# Fitting a nanobody to a Rhodococcus VOC family protein

The nanobody covers a patch of helices, loops and strand residues on a VOC family protein from Rhodococcus, where nonpolar side chains lie among acidic ones. None of these binders has been made or assayed, so every structure and binding effect is a prediction.

Target: MKPSRVNAVVAVVDVDVDVAWYTTFFGRPADRHLPDLAEWRITGDVALQLVLDPYGAGSSMVALEVDGMVGVLADLEHHDIIPETIIDGTATITDPAGNRVRITALNP

Starting nanobody: QVQLVESGGGLVQAGGSLRLSCAASRRTSNIHERAWFRQAPGKEREFVAKILSVNGRLTYGDSVKGRFTISRDNAEYLVYLQMDSLKPEDTAVYYCAAGRNYRKDNPESNFDYWGQGTQVTVSS

Structure prediction before any mutation:
């Protein structure tokens, strides 16, 4: 098994609703936006995908390691995206479908 | 975790107007829908209107379309229900609600937080 790419798949009930939220979250529009899928490319080999899946919605978890976590959280708060919890250096944020996005410092 | 408090209920004559307010104790990122429901005596709780936090999308129950308007003031954590052209059939206890997850349908079970209600009475 030697995949060339990996995607973090996040199940949602309405792609456009979550696209609006993740556009604010990432601070940029999706790289792809289709009726049943949206995508932000993180690296050449890694992307975050929103997939229309009402049965799986709310069950996805994605962990992001970021540089400058204090500044990242401050920017998110400015746009009314506030962590539900911050525990042991991990900020957890919930998207409109109920999925969890965890943010930690890349270099604590 | 969030507390909701309704205000603005009262007695009004048919054809009149009333504006309800719903204050949230704090803003949280895990609230994605704000809504109004109502319950008349002897009836089940009925969906009235909702507003989606991320883009302001509005949804109305069929019995209130064109007469009621939901709106918000995000800076003050407030949601409003403007009720115009009121009828005696609009008499009910009105509840505000908040949901942690967006859903397309609107049963009361989709909403996680509820206020205690405010009475609206429309006289003939």
């Amino acid at each position: 098994m030697k995949p060339s790419r990996v995607n973090a798949v996040v199940a949602v009930v309405d792609v456009d609703v979550d696209v609006a939220w993740y556009t604010t979250f990432f601070g940029r529009p999706a790289d792809r936006h289709l009726p049943d899928l949206a995508e932000w490319r993180i690296t050449g080999d890694v992307a975050l995908q929103l997939v229309l899946d009402p049965y799986g919605a709310g069950s996805s978890m994605v962990a992001l390691e970021v540089d400058g976590m204090v500044g990242v959280l401050a920017d998110l708060e400015h746009h009314d995206i506030i962590p539900e919890t911050i525990i042991d250096g991990t900020a957890t944020i919930t998207d409109p479908a109920g999925n969890r996005v965890r943010i930690t410092a890349l270099n604590p | 975790q969030v507390q909701l408090v309704e205000s603005g209920g009262g007695l009004v004559q048919a054809g009149g107007s009333l504006r309800l307010s719903c204050a949230a104790s704090r803003r949280t990122s895990n609230i994605h829908e704000r809504a109004w429901f109502r319950q008349a005596p002897g009836k089940e709780r009925e969906f009235v209107a909702k507003i989606l936090s991320v883009n302001g999308r509005l949804t109305y129950g069929d019995s209130v379309k064109g007469r009621f308007t939901i709106s918000r003031d995000n800076a003050e954590y407030l949601v409003y229900l403007q009720m115009d052209s009121l009828k005696p059939e609009d008499t009910a206890v009105y509840y505000c609600a908040a949901g942690r997850n967006y859903r397309k349908d609107n049963p009361e079970s989709n909403f996680d937080y509820w206020g205690q209600g405010t009475q609206v009475t429309v006289s003939s």

Numbering is sequential along each chain, not an antibody scheme. Each step makes swaps in the parent, the best nanobody so far, and is compared with it. Target residues are marked as such; all others are the nanobody's.

## The loops around target P96

Q: In step 1, what does R27T/Y102H do?

A: The variant is expected to be a much weaker binder, with no reliable placement on the target. In the parent, R27 in CDR1 forms a salt bridge with target D80. Y102 in CDR3 covers target V13, D14, V17 and P96, hydrogen-bonding backbone to backbone with the proline. Losing either the charge or the larger ring could matter.

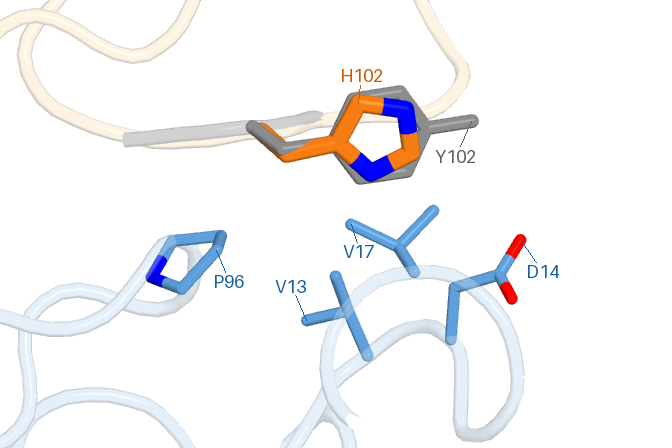
Y102H, overlaid on the parent's pose, by target V13, D14, V17 and P96, with the old side chain gray, the new orange and the target blue. Dashes in these pictures mark polar contacts in a single prediction; a bond that most other predictions lack is treated as absent in the text.

Q: How does L52Y/K104L fare in step 2?

A: A much weaker binder is expected, and its position is uncertain. L52 in CDR2 rests against target V17, while K104 in CDR3 only grazes target V13 and D14. Tyrosine may be too bulky for the leucine's space, though the lysine swap could contribute.

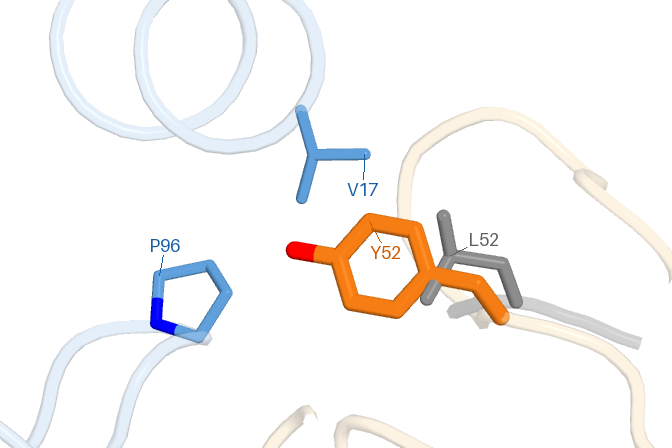
L52Y beside target V17 and P96.

Q: What comes of L58I/N101M in step 3?

A: This is expected to be a stronger binder, and it becomes the parent. Position 58 in CDR2 has no lasting target contact either way. N101 only brushes target P96, A97 and G98, whereas methionine settles against that glycine. A flexible nonpolar chain plausibly suits this exposed backbone, although neither swap is tried alone.

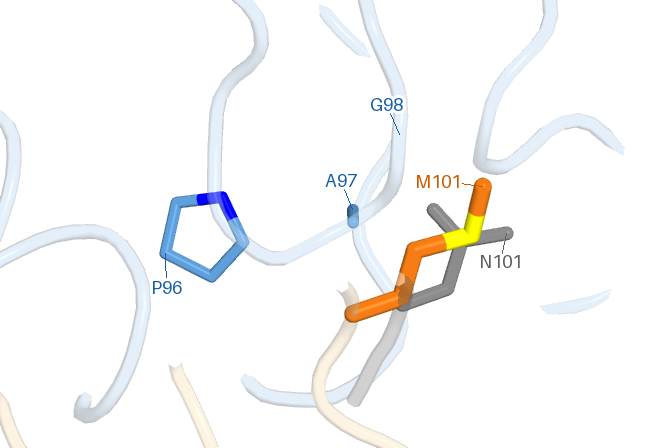
N101M beside target P96, A97 and G98.

Q: Step 4 tries H32F/M101P. What follows?

A: Expect a much weaker binder, which the prediction cannot place reliably. The parent's H32 in CDR1 lies against target W21, D95 and P96, and phenylalanine is of broadly similar shape. Proline removes the methionine that meets target G98 and restricts the backbone, so it may distort CDR3.

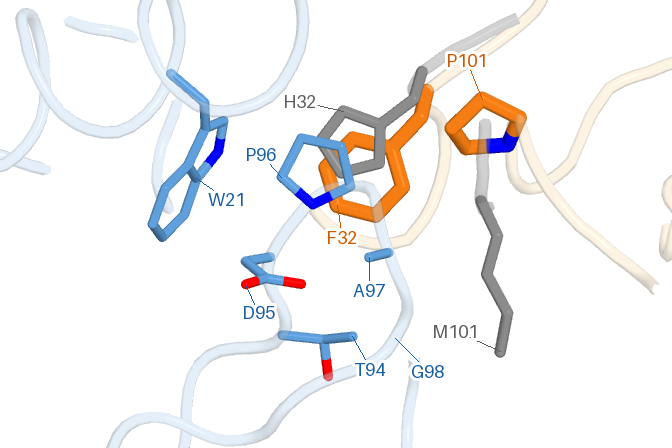
H32F/M101P with target W21 and T94 through G98.

Q: What about S29G/H32F in step 5?

A: The pair is expected to give a stronger binder, and both swaps carry forward. F32 keeps the contacts with target W21, D95 and P96, where a nonpolar ring should suit the tryptophan and proline. This points to M101P as the trouble in step 4.

S29 lies against target I82, but glycine only skims target D80 and I82, and R103 loses a hydrogen bond to the backbone of target A97. The contacts alone do not explain the gain.

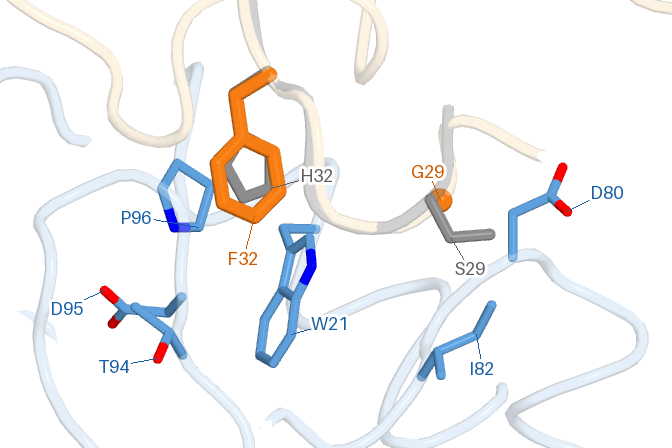
S29G/H32F with target W21, D80, I82, T94, D95 and P96.

## The acidic edge and the neighbouring helix

Q: What is the effect of R27H/R100H in step 6?

A: It is expected to make a much weaker binder, without a dependable binding position. The parent's R27 forms salt bridges with target E77 and D80 and hydrogen-bonds to that glutamate's backbone. R100 in CDR3 pairs with target E84. Histidine, shorter and mostly neutral, is probably a poor substitute at either site.

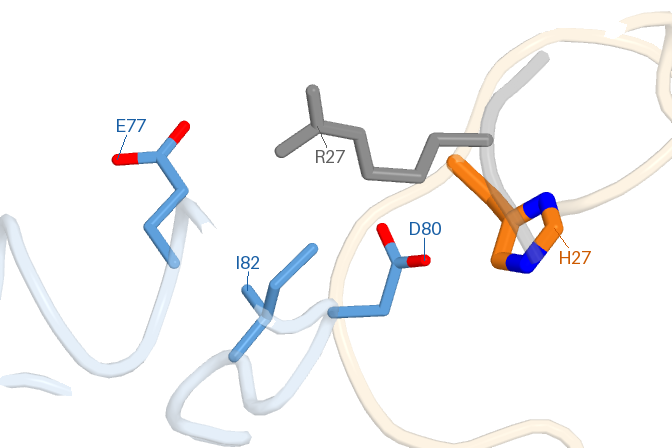
R27H, overlaid on the parent's pose, near target E77, D80 and I82.

Q: Where does V54Y/N55G lead in step 7?

A: It leads to what is expected to be a stronger binder, the new parent. V54 in CDR2 touches target V17, A20 and W21. Tyrosine gives up the valine contact, lies along target A20, W21 and T24, and hydrogen-bonds to the backbone of target H79 and D80. Its ring and hydroxyl seem suited to bridging helix and loop.

N55 only grazes target D16, V17 and A20, and glycine grazes just the alanine. Elsewhere, N30 gains hydrogen bonds to target E84 and the backbone of target D80, and framework Y77 gains one to that aspartate.

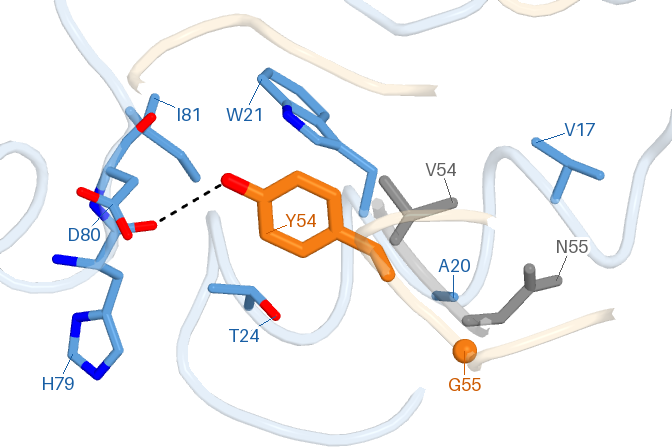
V54Y/N55G with target V17, A20, W21, T24, H79, D80 and I81.

Q: How does N30Y/Y54W compare in step 8?

A: This one is expected to be a much weaker binder. N30 in CDR1 hydrogen-bonds to target E84 and the backbone of target D80 and I82; tyrosine merely leans on the glutamate. W54 keeps the helix contacts and touches target D80 and I81, but lacks the tyrosine's hydrogen bonds. Y77 loses its bond too. Extra bulk apparently cannot replace this polar network.

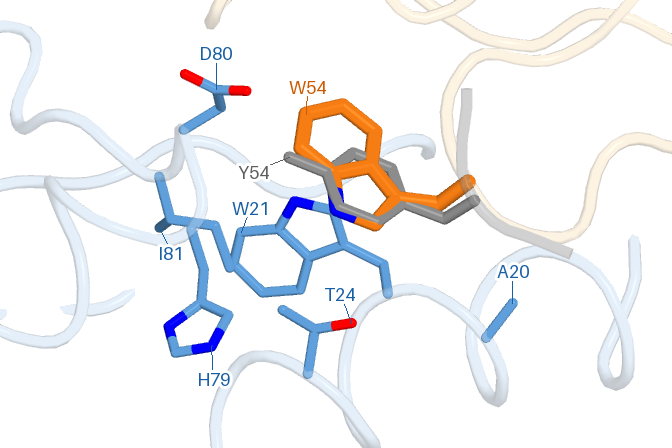
Y54W with target A20, W21, T24, H79, D80 and I81.

Q: What does G55D/M101I bring in step 9?

A: It brings a design expected to be a much weaker binder. D55 meets target V17, where glycine only brushes target A20. I101 keeps the contact with target G98 and adds target A97, while Y77 loses its hydrogen bond to target D80. A carboxylate against valine or a branched residue in CDR3 may be costly, but the contacts do not settle it.

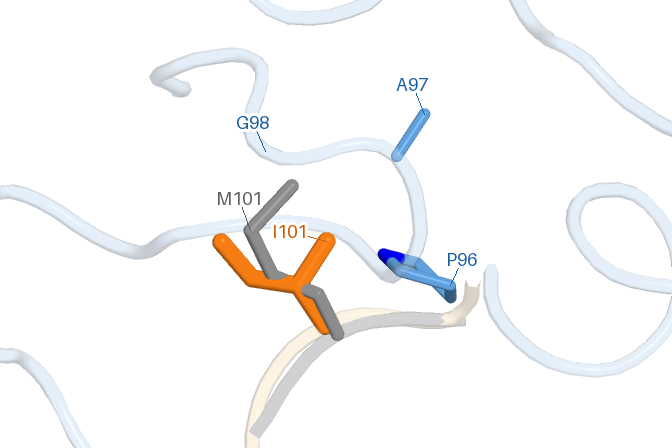
M101I beside target P96, A97 and G98.

Q: Step 10 introduces T28D/N30E. With what result?

A: The expectation is a much weaker binder with no trustworthy fit. T28 sits at the fringe of target D80, and N30 bonds to target D80, I82 and E84. Both swaps bring negative charge toward an acidic surface, making repulsion a likely cause.

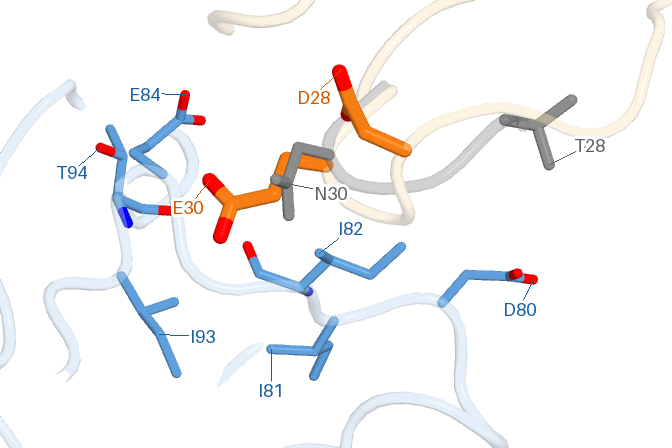
T28D/N30E, overlaid on the parent's pose, near target D80, I81, I82, E84, I93 and T94.

## The aromatic contacts and their surroundings

Q: What happens with G29L/Y102H in step 11?

A: The design is expected to be a much weaker binder and cannot be placed with confidence. Leucine may crowd target D80 and I82, which G29 only skims. Histidine replaces the tyrosine spanning target V13, D14, V17 and P96. The same outcome in step 1 casts suspicion on Y102H, though it is never tried alone.

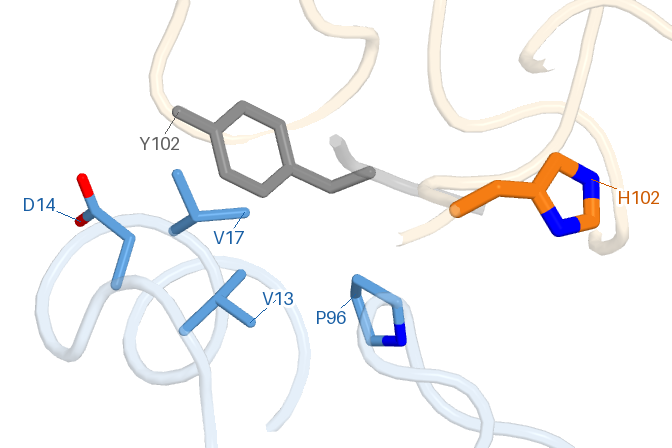
Y102H, overlaid on the parent's pose, by target V13, D14, V17 and P96.

Q: How does step 12, F32Y/G55E, turn out?

A: It is expected to be about as strong a binder as the parent, which stays. Y32 keeps the contacts with target W21, D95 and P96 and adds hydrogen bonds to the tryptophan and the backbone of target T94. Unlike glycine, E55 lies along target D16, V17 and A20, putting its charge near the aspartate's. Gain and repulsion may cancel. Its acidity also suggests that charge alone does not explain step 9.

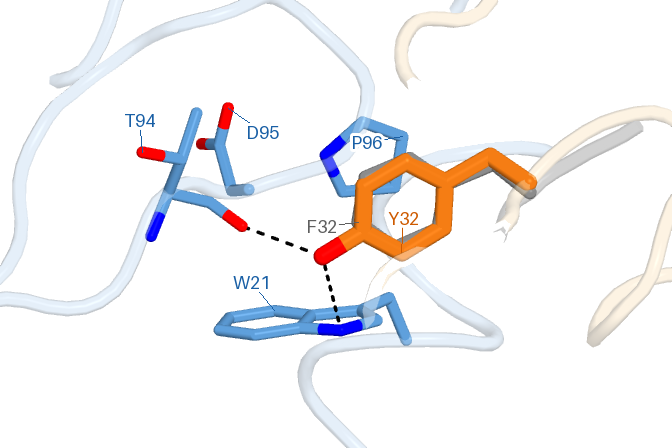
F32Y with target W21, T94, D95 and P96.

Q: What does Y54F/Y102M do in step 13?

A: A much weaker binder is the expected result. F54 keeps the helix contacts and touches target I81 but, lacking a hydroxyl, loses the bonds to target H79 and D80. M102 keeps target V17 and P96, including the backbone bond, but loses target V13 and D14. Either loss could be responsible.

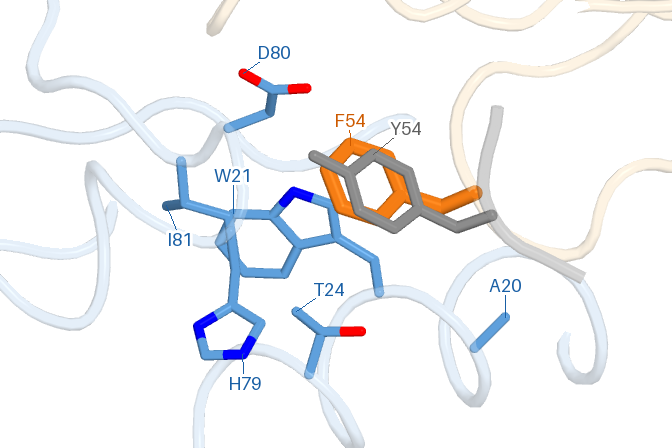
Y54F with target A20, W21, T24, H79, D80 and I81.

Q: And Y54N/Y102R in step 14?

A: This variant is expected to be a much weaker binder, its placement unresolved. Asparagine is probably too short to span target W21 and H79 as Y54 does. Arginine might complement target D14, but it replaces a ring that covers target valines and proline.

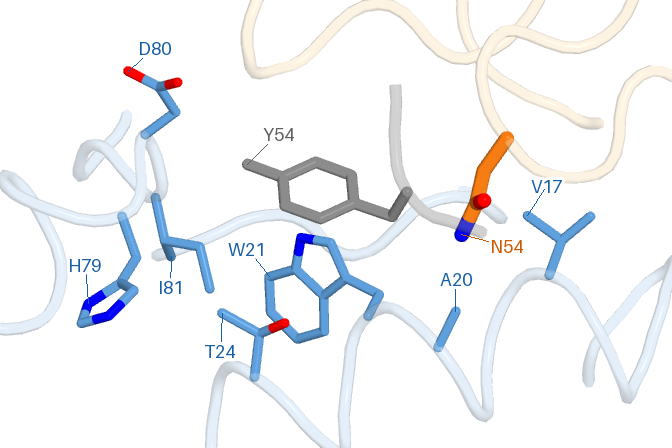
Y54N with target V17, A20, W21, T24, H79, D80 and I81.

## The flanks at target D14 and I82

Q: What follows from Y54I/R57S in step 15?

A: The swaps are expected to yield a much weaker binder. I54 touches only target W21 and I81, without the tyrosine's hydrogen bonds. Serine drops the salt bridge from R57 in CDR2 to target D14. N30 also loses its hold on target D80 and I82, suggesting that the disturbance spreads to CDR1.

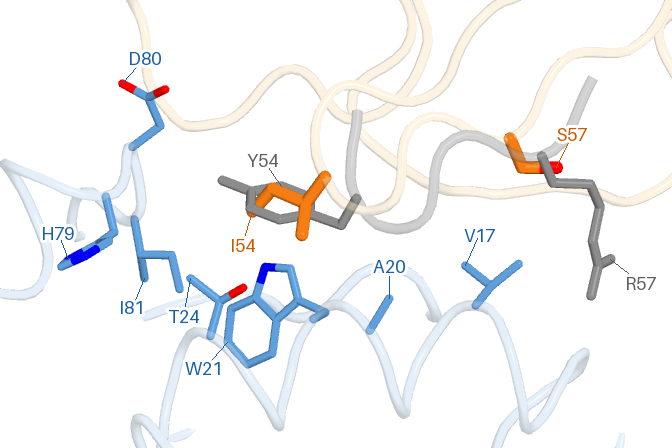
Y54I/R57S with target V17, A20, W21, T24, H79, D80 and I81.

Q: How does F32W/R57I fare in step 16?

A: It is expected to be a much weaker binder, and no credible binding position emerges. Tryptophan may overfill the space F32 occupies by target W21, D95 and P96. Isoleucine cannot form the salt bridge with target D14.

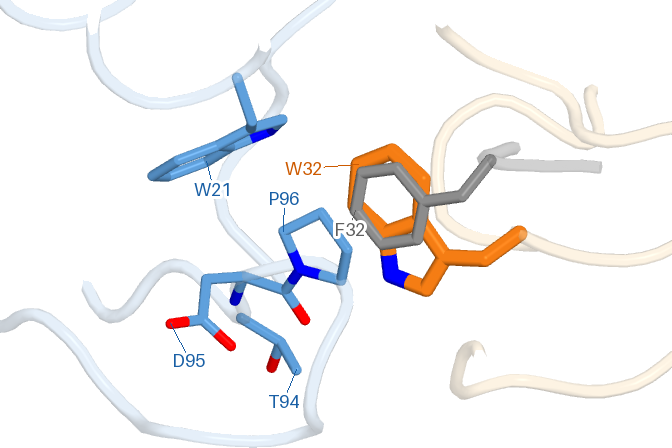
F32W with target W21, T94, D95 and P96.

Q: What comes of G29R/L52D in step 17?

A: A much weaker binder is expected. R29 goes beyond glycine's light contact, forming a salt bridge with target E77 and resting on target I82. However, D52 nearly loses the leucine's contact with target V17, and the hydrogen bonds from N30 to target E84 and Y77 to target D80 disappear. These losses seem to outweigh the new charge pair.

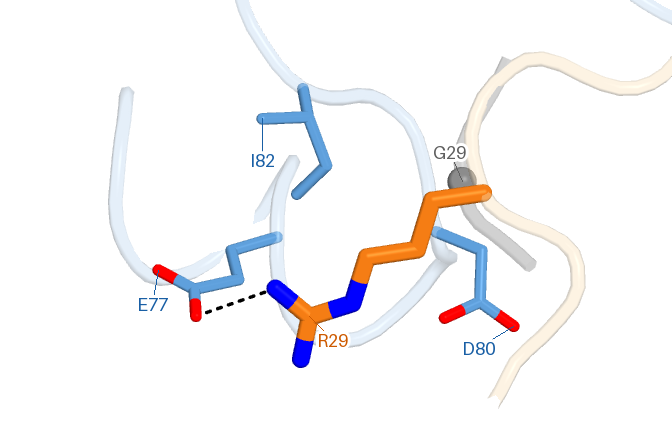
G29R with target E77, D80 and I82.

## What this surface wants

The best design is the parent from step 7, carrying S29G/H32F/V54Y/N55G/L58I/N101M. It is expected to be a much stronger binder than the start, and its interface is predicted with confidence.

Final nanobody: QVQLVESGGGLVQAGGSLRLSCAASRRTGNIFERAWFRQAPGKEREFVAKILSYGGRITYGDSVKGRFTISRDNAEYLVYLQMDSLKPEDTAVYYCAAGRMYRKDNPESNFDYWGQGTQVTVSS

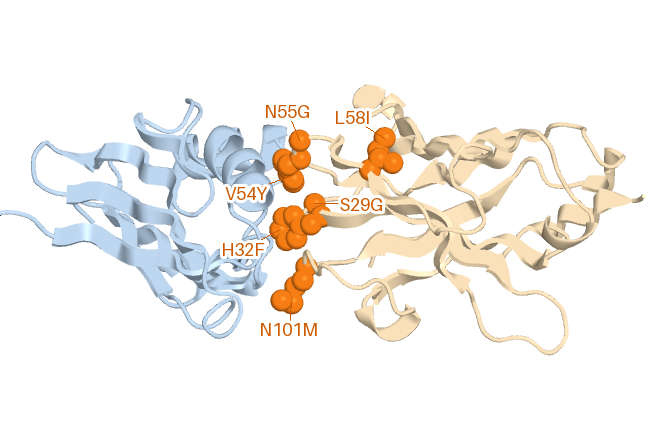
The final complex, with the target pale blue, the nanobody pale orange and side chains that differ from the start as orange spheres.

Because swaps come in pairs, preferences at single positions are inferences. The predictions favor an aromatic core: phenylalanine, or perhaps tyrosine, at 32 against target W21 and P96; tyrosine at 54 linking the target helix to the backbone of target H79 and D80; and tyrosine at 102 over target V13, D14, V17 and P96. Beside these, they favor nonpolar L52 on target V17 and flexible M101 on target G98.

Around the rim, they favor N30 and Y77 for hydrogen bonds near target D80, and arginines at 27, 57 and 100 facing the target's acids. Glycine serves at 29 and 55. The predictions disfavor acids at 28, 30 and 52, tryptophan at 32 or 54, proline at 101, and replacing Y54, Y102 or the rim arginines.